# An antibody Fv against a DUF3060 domain-containing protein

The binder covers a surface made mostly of strands, edged by loops and a little helix, on a DUF3060 domain-containing protein from Mycolicibacterium.

The target sequence is: MVAGLLTVPLAVGAPHAAAVNDDTHIVGTGVTQTLDCHGGTLFVNGSGNNITAFGTCWAVTVQGSSNTVIADTIINDVTAYGFNQTVIFHNGDPALIDVGHQLGLGNRLNKIP

The starting antibody is: VH: QVQLQESGAEVMKPGASVKISCKATGYTVSDYFMEWVKQRPGHGLEWIGEIYIPNGFIYYNEKFKGKATFTADTSSNTAYMQLSSLTSEDSAVYYCAREDLAIDYWGQGTTLTVSS VL: DIELTQSPATLSVTPGDSVSLSCRASQSIGNNLHWYQQKSHESPRLLIKYADLLESGIPSRFSGSGSGTDFTLSINSVETEDFGMYFCQQSYYGPLTFGGGTKLEIK

Computation, not experiment, supplies every structure and every verdict on whether binding rises, falls or holds. Each round is compared with the baseline, the best design so far. Numbering runs sequentially along each chain rather than by an antibody scheme. Binder residues are marked heavy or light, and all others are the target's.

## Heavy CDR3 and the surrounding loops

Do heavy N55->D, F57->Y, D100->S and L101->Y together impair binding? Yes, predicted binding is badly impaired. In the baseline, heavy N55 hydrogen-bonds to T52 and the I51 backbone, heavy F57 covers I70, I88 and H90, heavy D100 grazes N84, and heavy L101 lies against N84, G106 and N107. The variant cannot be placed reliably on the target, so no single change can be blamed.

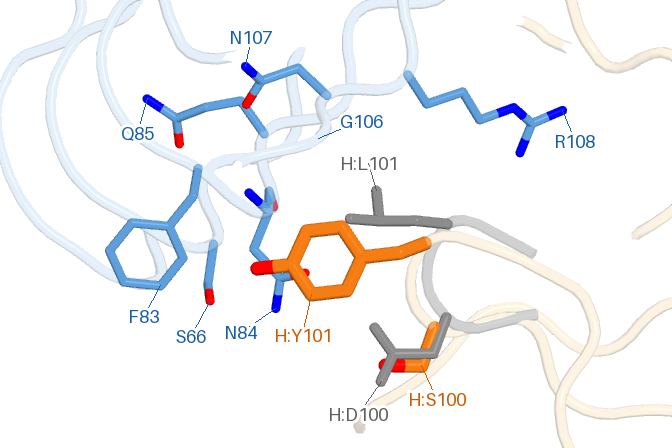
Heavy L101->Y and D100->S are overlaid on the earlier pose near N84, G106 and N107, with old side chains gray, new ones orange and target residues blue. Throughout, dashed lines are the polar contacts of just the one model drawn; a bond that most other predictions lack is treated as absent in the text.

Is there any binding benefit from heavy L101->T? Yes, a predicted benefit, and it enters the baseline. Threonine keeps the contact with N84 and trades G106 and N107 for R108. A smaller side chain with a hydroxyl plausibly suits these polar surroundings better than leucine.

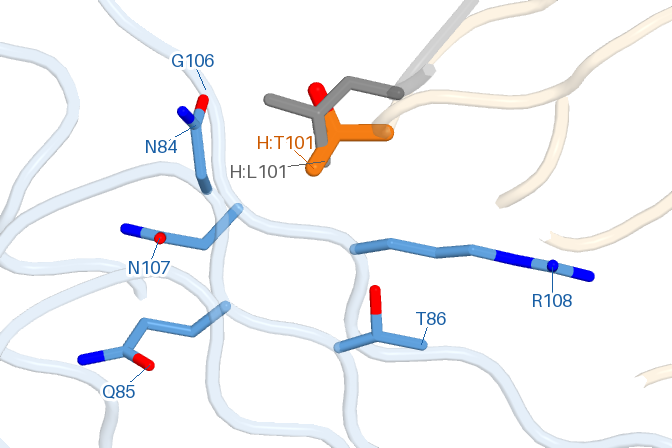
Heavy L101->T is shown with N84, G106, N107 and R108.

Do light N31->M and L96->W strengthen the binder's hold? Yes, predicted binding is much stronger, and both carry forward. Light M31 still touches H101, without asparagine's hydrogen bond. Where leucine only brushed R108, light W96 spreads across R108, N110 and I112. Heavy T101 also gains a hydrogen bond to the G106 backbone, while light S91 loses one to N110. The broad indole ring may be filling spare room, but neither change is tested alone.

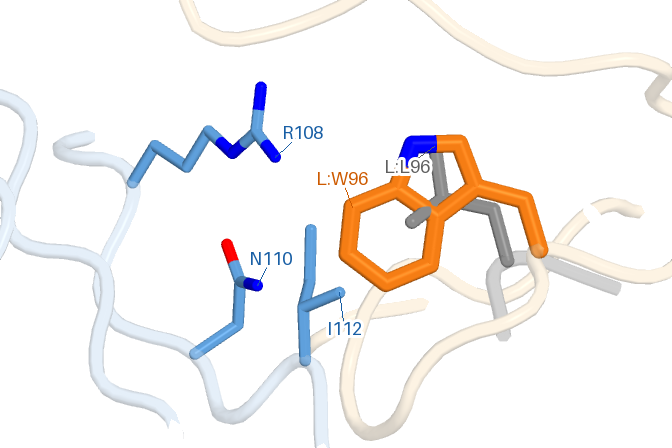
Light L96->W is shown with R108, N110 and I112.

Do heavy T101->S and light Y50->R weaken binding? Yes, sharply, in the prediction. Serine lacks threonine's methyl group and merely touches G106, losing the backbone hydrogen bond along with N84, N107 and R108. Light R50 keeps a hydrogen bond to the N107 backbone and adds a salt bridge to D98 and a hydrogen bond to H101, but gives up tyrosine's close fit against G106 and N107. The new polar links apparently cannot repay the lost packing.

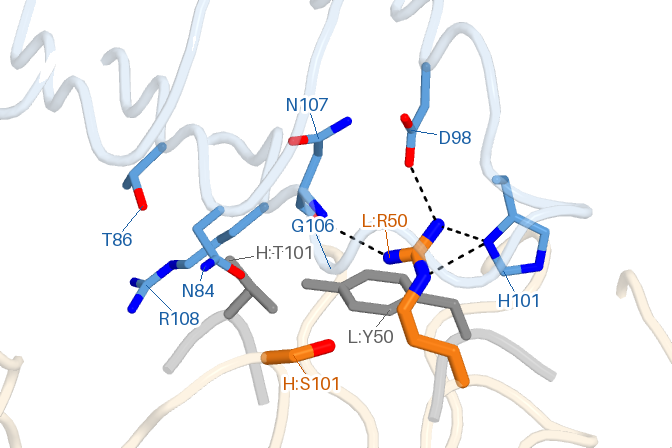
Light Y50->R and heavy T101->S are shown with D98, H101, G106, N107 and R108.

## Heavy CDR2, light CDR2 and their neighbors

Up, down or flat: where do heavy N55->Q and light L53->N send binding? Far down, by computation. Heavy Q55 preserves asparagine's contacts and adds N50. Light N53, however, loses leucine's contact with H101 and hardly reaches G104. The hydrogen bonds from heavy T101 to G106 and from light D52 to H101 also disappear. The light-chain change looks the likelier cause, though it is not isolated.

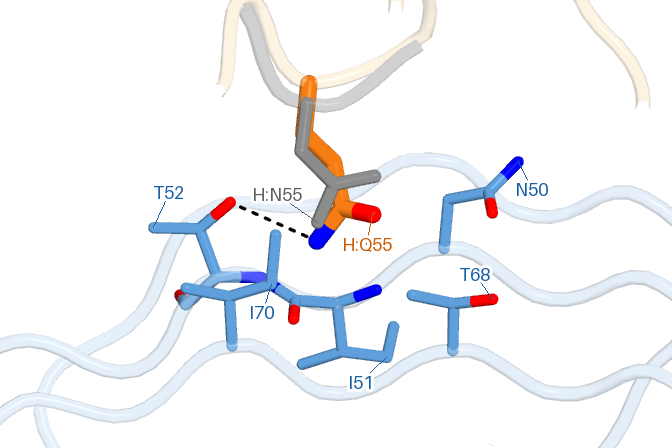
Heavy N55->Q is shown with N50, I51, T52 and I70.

Do heavy Y52->W and N55->F, with light L53->R and Y93->D, impair binding? Yes, severely, according to the model, which finds no trustworthy arrangement for the complex. The changes remove the groups through which heavy Y52 bonds to N50 and T68, and heavy N55 to I51 and T52. They also put charges where light L53 meets H101 and G104 and where light Y93 meets K111 and P113. Which matters most is unknown.

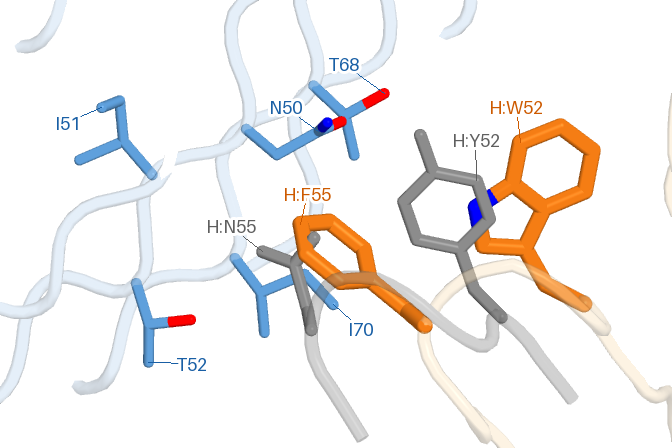
Heavy N55->F and Y52->W are shown with N50, I51, T52 and T68.

Is anything gained from heavy E99->A with light L53->Y? No, the pair is a predicted liability. Alanine cannot form heavy E99's salt bridge with R108 and makes no lasting contact. Light Y53 keeps G104 but exchanges H101 for L103. New hydrogen bonds to N110 appear, while others to G106, H101 and K111 vanish. Either the missing charge or the bulkier ring could be responsible.

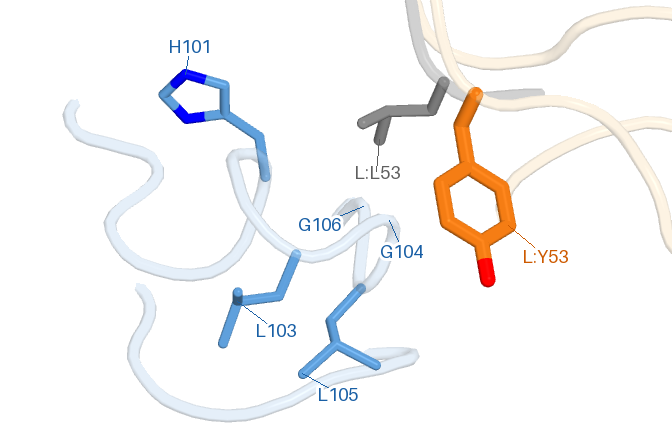
Light L53->Y is shown with H101, L103 and G104.

Do heavy E35->D and Y59->R, with light L53->F and Y92->F, strengthen the hold? No, modelled binding gets much weaker. Heavy D35 loses glutamate's faint contact with R108. Heavy R59 still meets I112 but brings a positive charge near R108, which probably repels it. Light F92 loses L96 and the backbone bond with K111. Light F53 extends onto L105 and G106, yet the nearby hydrogen bonds from heavy T101 and light D52 are lost.

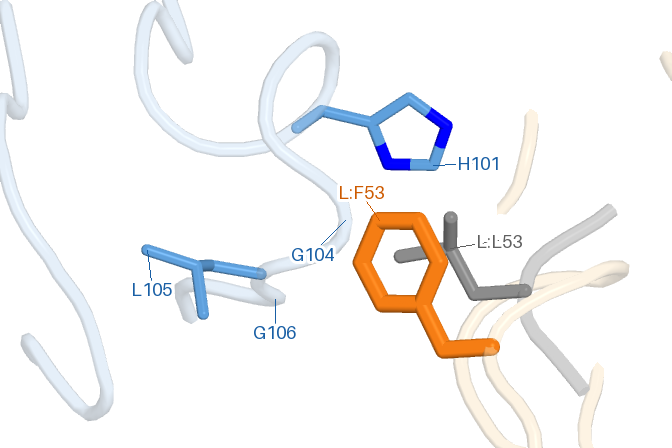
Light L53->F is shown with H101, G104, L105 and G106.

## The aromatic contacts

Do heavy F57->L and light Y92->F weaken binding? Yes, greatly, as predicted. Light F92 keeps tyrosine's contacts with L96 and K111 this time. Heavy L57 holds I70 but lets go of I88, heavy P54 leaves N50, and heavy N55 loses its hydrogen bonds to I51 and T52. The damage clusters in heavy CDR2, which suggests that the missing ring matters more than the missing hydroxyl.

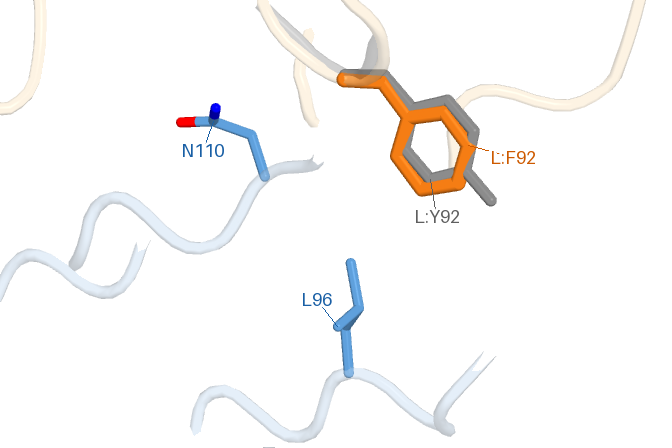
Light Y92->F is shown with L96 and N110.

Does heavy Y52->L move binding up, down or not at all? Down, in the model. Tyrosine lies against N50 and T68 and hydrogen-bonds to both, whereas leucine has no hydroxyl and only skims T68. Heavy F33 shifts from T68 to R108, and heavy P54 and N55 each lose a contact. With these neighbors, tyrosine seems to steady the loop.

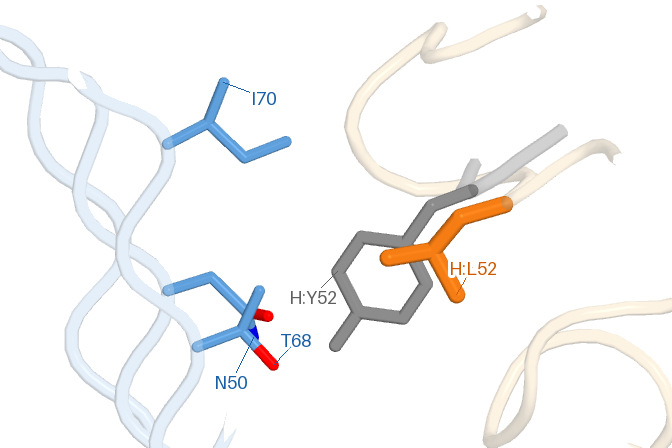
Heavy Y52->L is shown with N50, T68 and I70.

## The flanks around G104 and I70

Does light L53->I impair binding? No, predicted binding is left about intact, and the baseline keeps leucine. Isoleucine retains H101 and G104 and adds L105. It matches leucine in size and nonpolar character, which probably explains the tolerance.

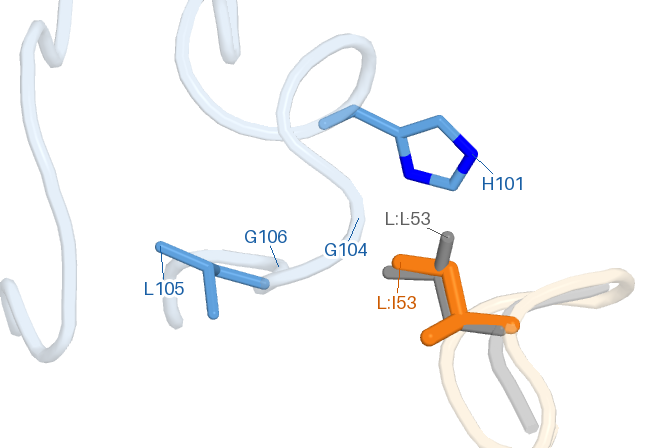
Light L53->I is shown with H101, G104 and L105.

Is there any benefit from light L53->T? None; it is a large predicted liability. Threonine keeps no steady contact where leucine touched H101 and G104. Light D52 loses its hydrogen bond to H101, and heavy T101 loses both its G106 bond and its R108 contact. A short, polar side chain seems unable to support this edge.

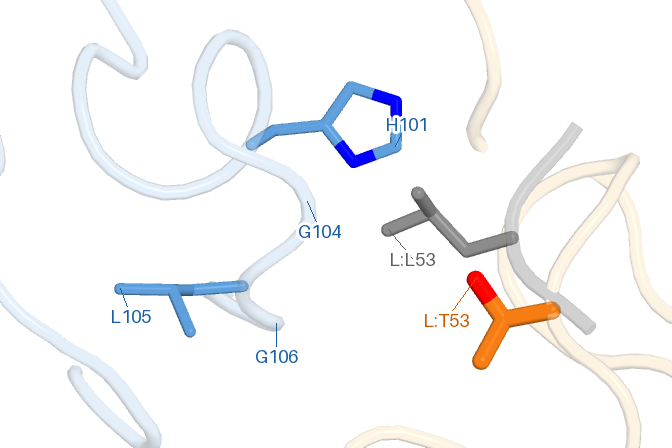
Light L53->T is shown with H101, G104, L105 and G106.

Does heavy F57->N strengthen the hold? No, computed binding becomes far weaker. Asparagine touches I70 but not I88, heavy P54 leaves N50, and heavy N55 loses I70 and its bond to I51. New contacts with H90 and L109 do not compensate. The pattern resembles the round with leucine here, suggesting that the two target isoleucines need a broad nonpolar ring.

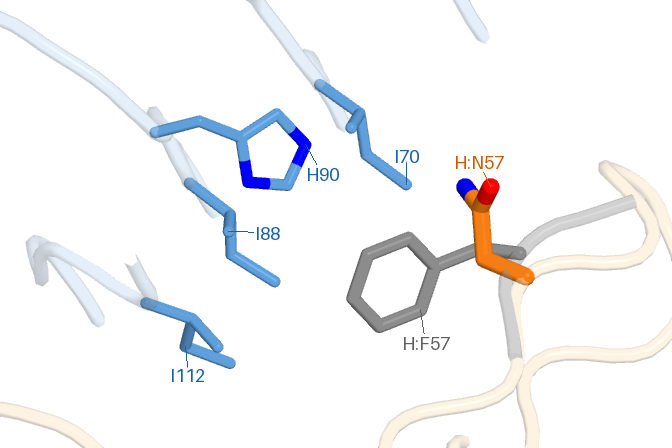
Heavy F57->N is shown with I70, I88, H90 and I112.

Do heavy Y52->L, P54->K and D100->N, with light Y93->E, weaken binding? No, they strengthen predicted binding, and all four join the baseline. Heavy L52 again gives up tyrosine's hydrogen bonds. Heavy K54 only brushes N50 and T68, and heavy N100 remains marginal at N84. Heavy N55 now bonds to N50 instead of I51 and T52. Light E93 keeps K111 and P113, and its negative charge may suit the lysine, though no salt bridge is seen. The contacts do not explain the gain, but a change that hurts alone can evidently belong to a favorable set.

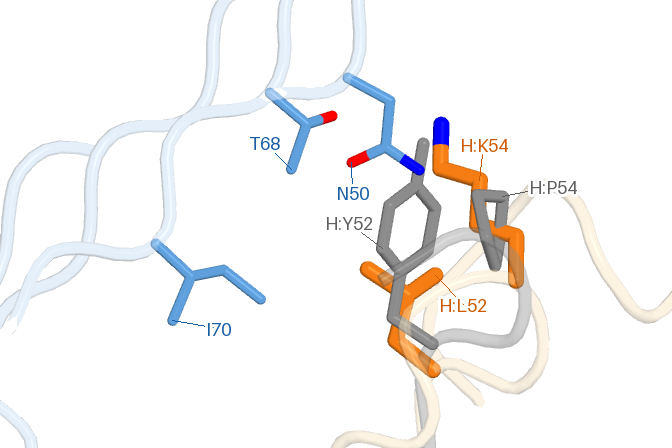
Heavy Y52->L and P54->K are shown with N50, T68 and I70.

Is binding up, down or flat with light L53->W? Steeply down, by prediction. Tryptophan keeps leucine's contacts with H101, G104 and now L105, and extends to G106. Meanwhile, heavy T101 loses N84, R108 and its hydrogen bond to G106. The large ring probably disturbs the neighboring fit, so touching more of the target does not help.

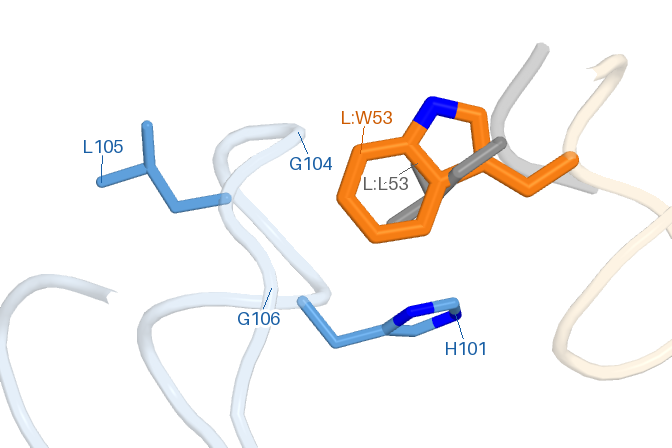
Light L53->W is shown with H101, G104, L105 and G106.

Do heavy E99->D and light L53->V impair binding? Yes, modelled binding suffers greatly. Both shorten a side chain. Heavy D99 keeps the salt bridge with R108, and heavy E35 adds another. Light V53 reaches only G104, losing H101 and L105, while light Y50 leaves N107 and light Y92 loses its bond with K111. Valine may be too short, though the aspartate could contribute.

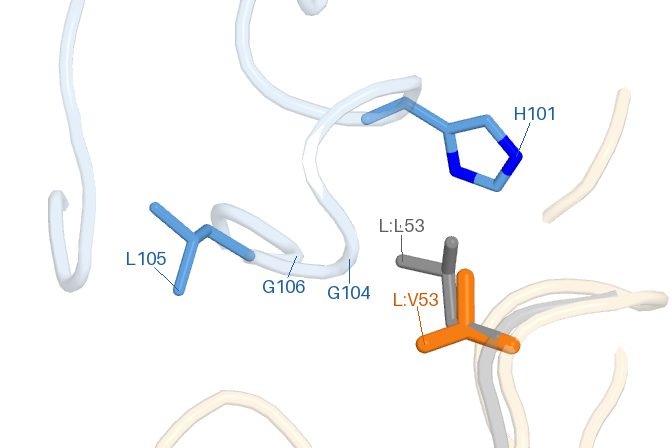
Light L53->V is shown with H101, G104, L105 and G106.

## The whole interface

The best design carries heavy Y52->L, P54->K, D100->N and L101->T, plus light N31->M, Y93->E and L96->W. It is predicted to bind far better than the start, with a confidently modelled interface.

Its sequence is: VH: QVQLQESGAEVMKPGASVKISCKATGYTVSDYFMEWVKQRPGHGLEWIGEILIKNGFIYYNEKFKGKATFTADTSSNTAYMQLSSLTSEDSAVYYCARENTAIDYWGQGTTLTVSS VL: DIELTQSPATLSVTPGDSVSLSCRASQSIGMNLHWYQQKSHESPRLLIKYADLLESGIPSRFSGSGSGTDFTLSINSVETEDFGMYFCQQSYEGPWTFGGGTKLEIK

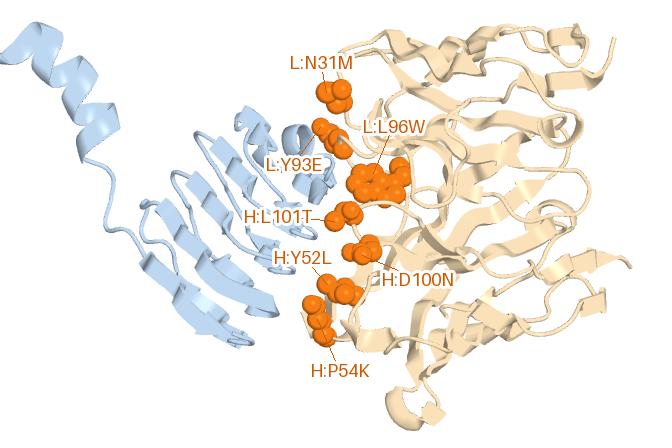
The final complex shows the target in pale blue, the binder in pale orange and side chains that differ from the start as orange spheres.

What does this target want from a binder? The predictions favor surrounding R108 with glutamates at heavy 50 and 99, phenylalanine at heavy 33 and tryptophan at light 96, whose ring also covers N110 and I112. Heavy 101 does best as threonine, small and able to bond to the G106 backbone, with light Y50 lying along G106 and N107.

On one flank, they favor phenylalanine at heavy 57 over I70 and I88, beside a hydrogen-bonding asparagine at heavy 55. On the other, light 53 needs a medium-sized nonpolar side chain, leucine or isoleucine, against H101, G104 and L105. Light Y92 and G94 hold K111 through backbone hydrogen bonds.

The predictions argue against a polar replacement for the heavy 57 ring, a short polar or very bulky residue at light 53, and replacing heavy Y52 with leucine alone. Less certainly, they disfavor positive charge near R108. Extra contacts are a poor trade when they cost the fit around G106.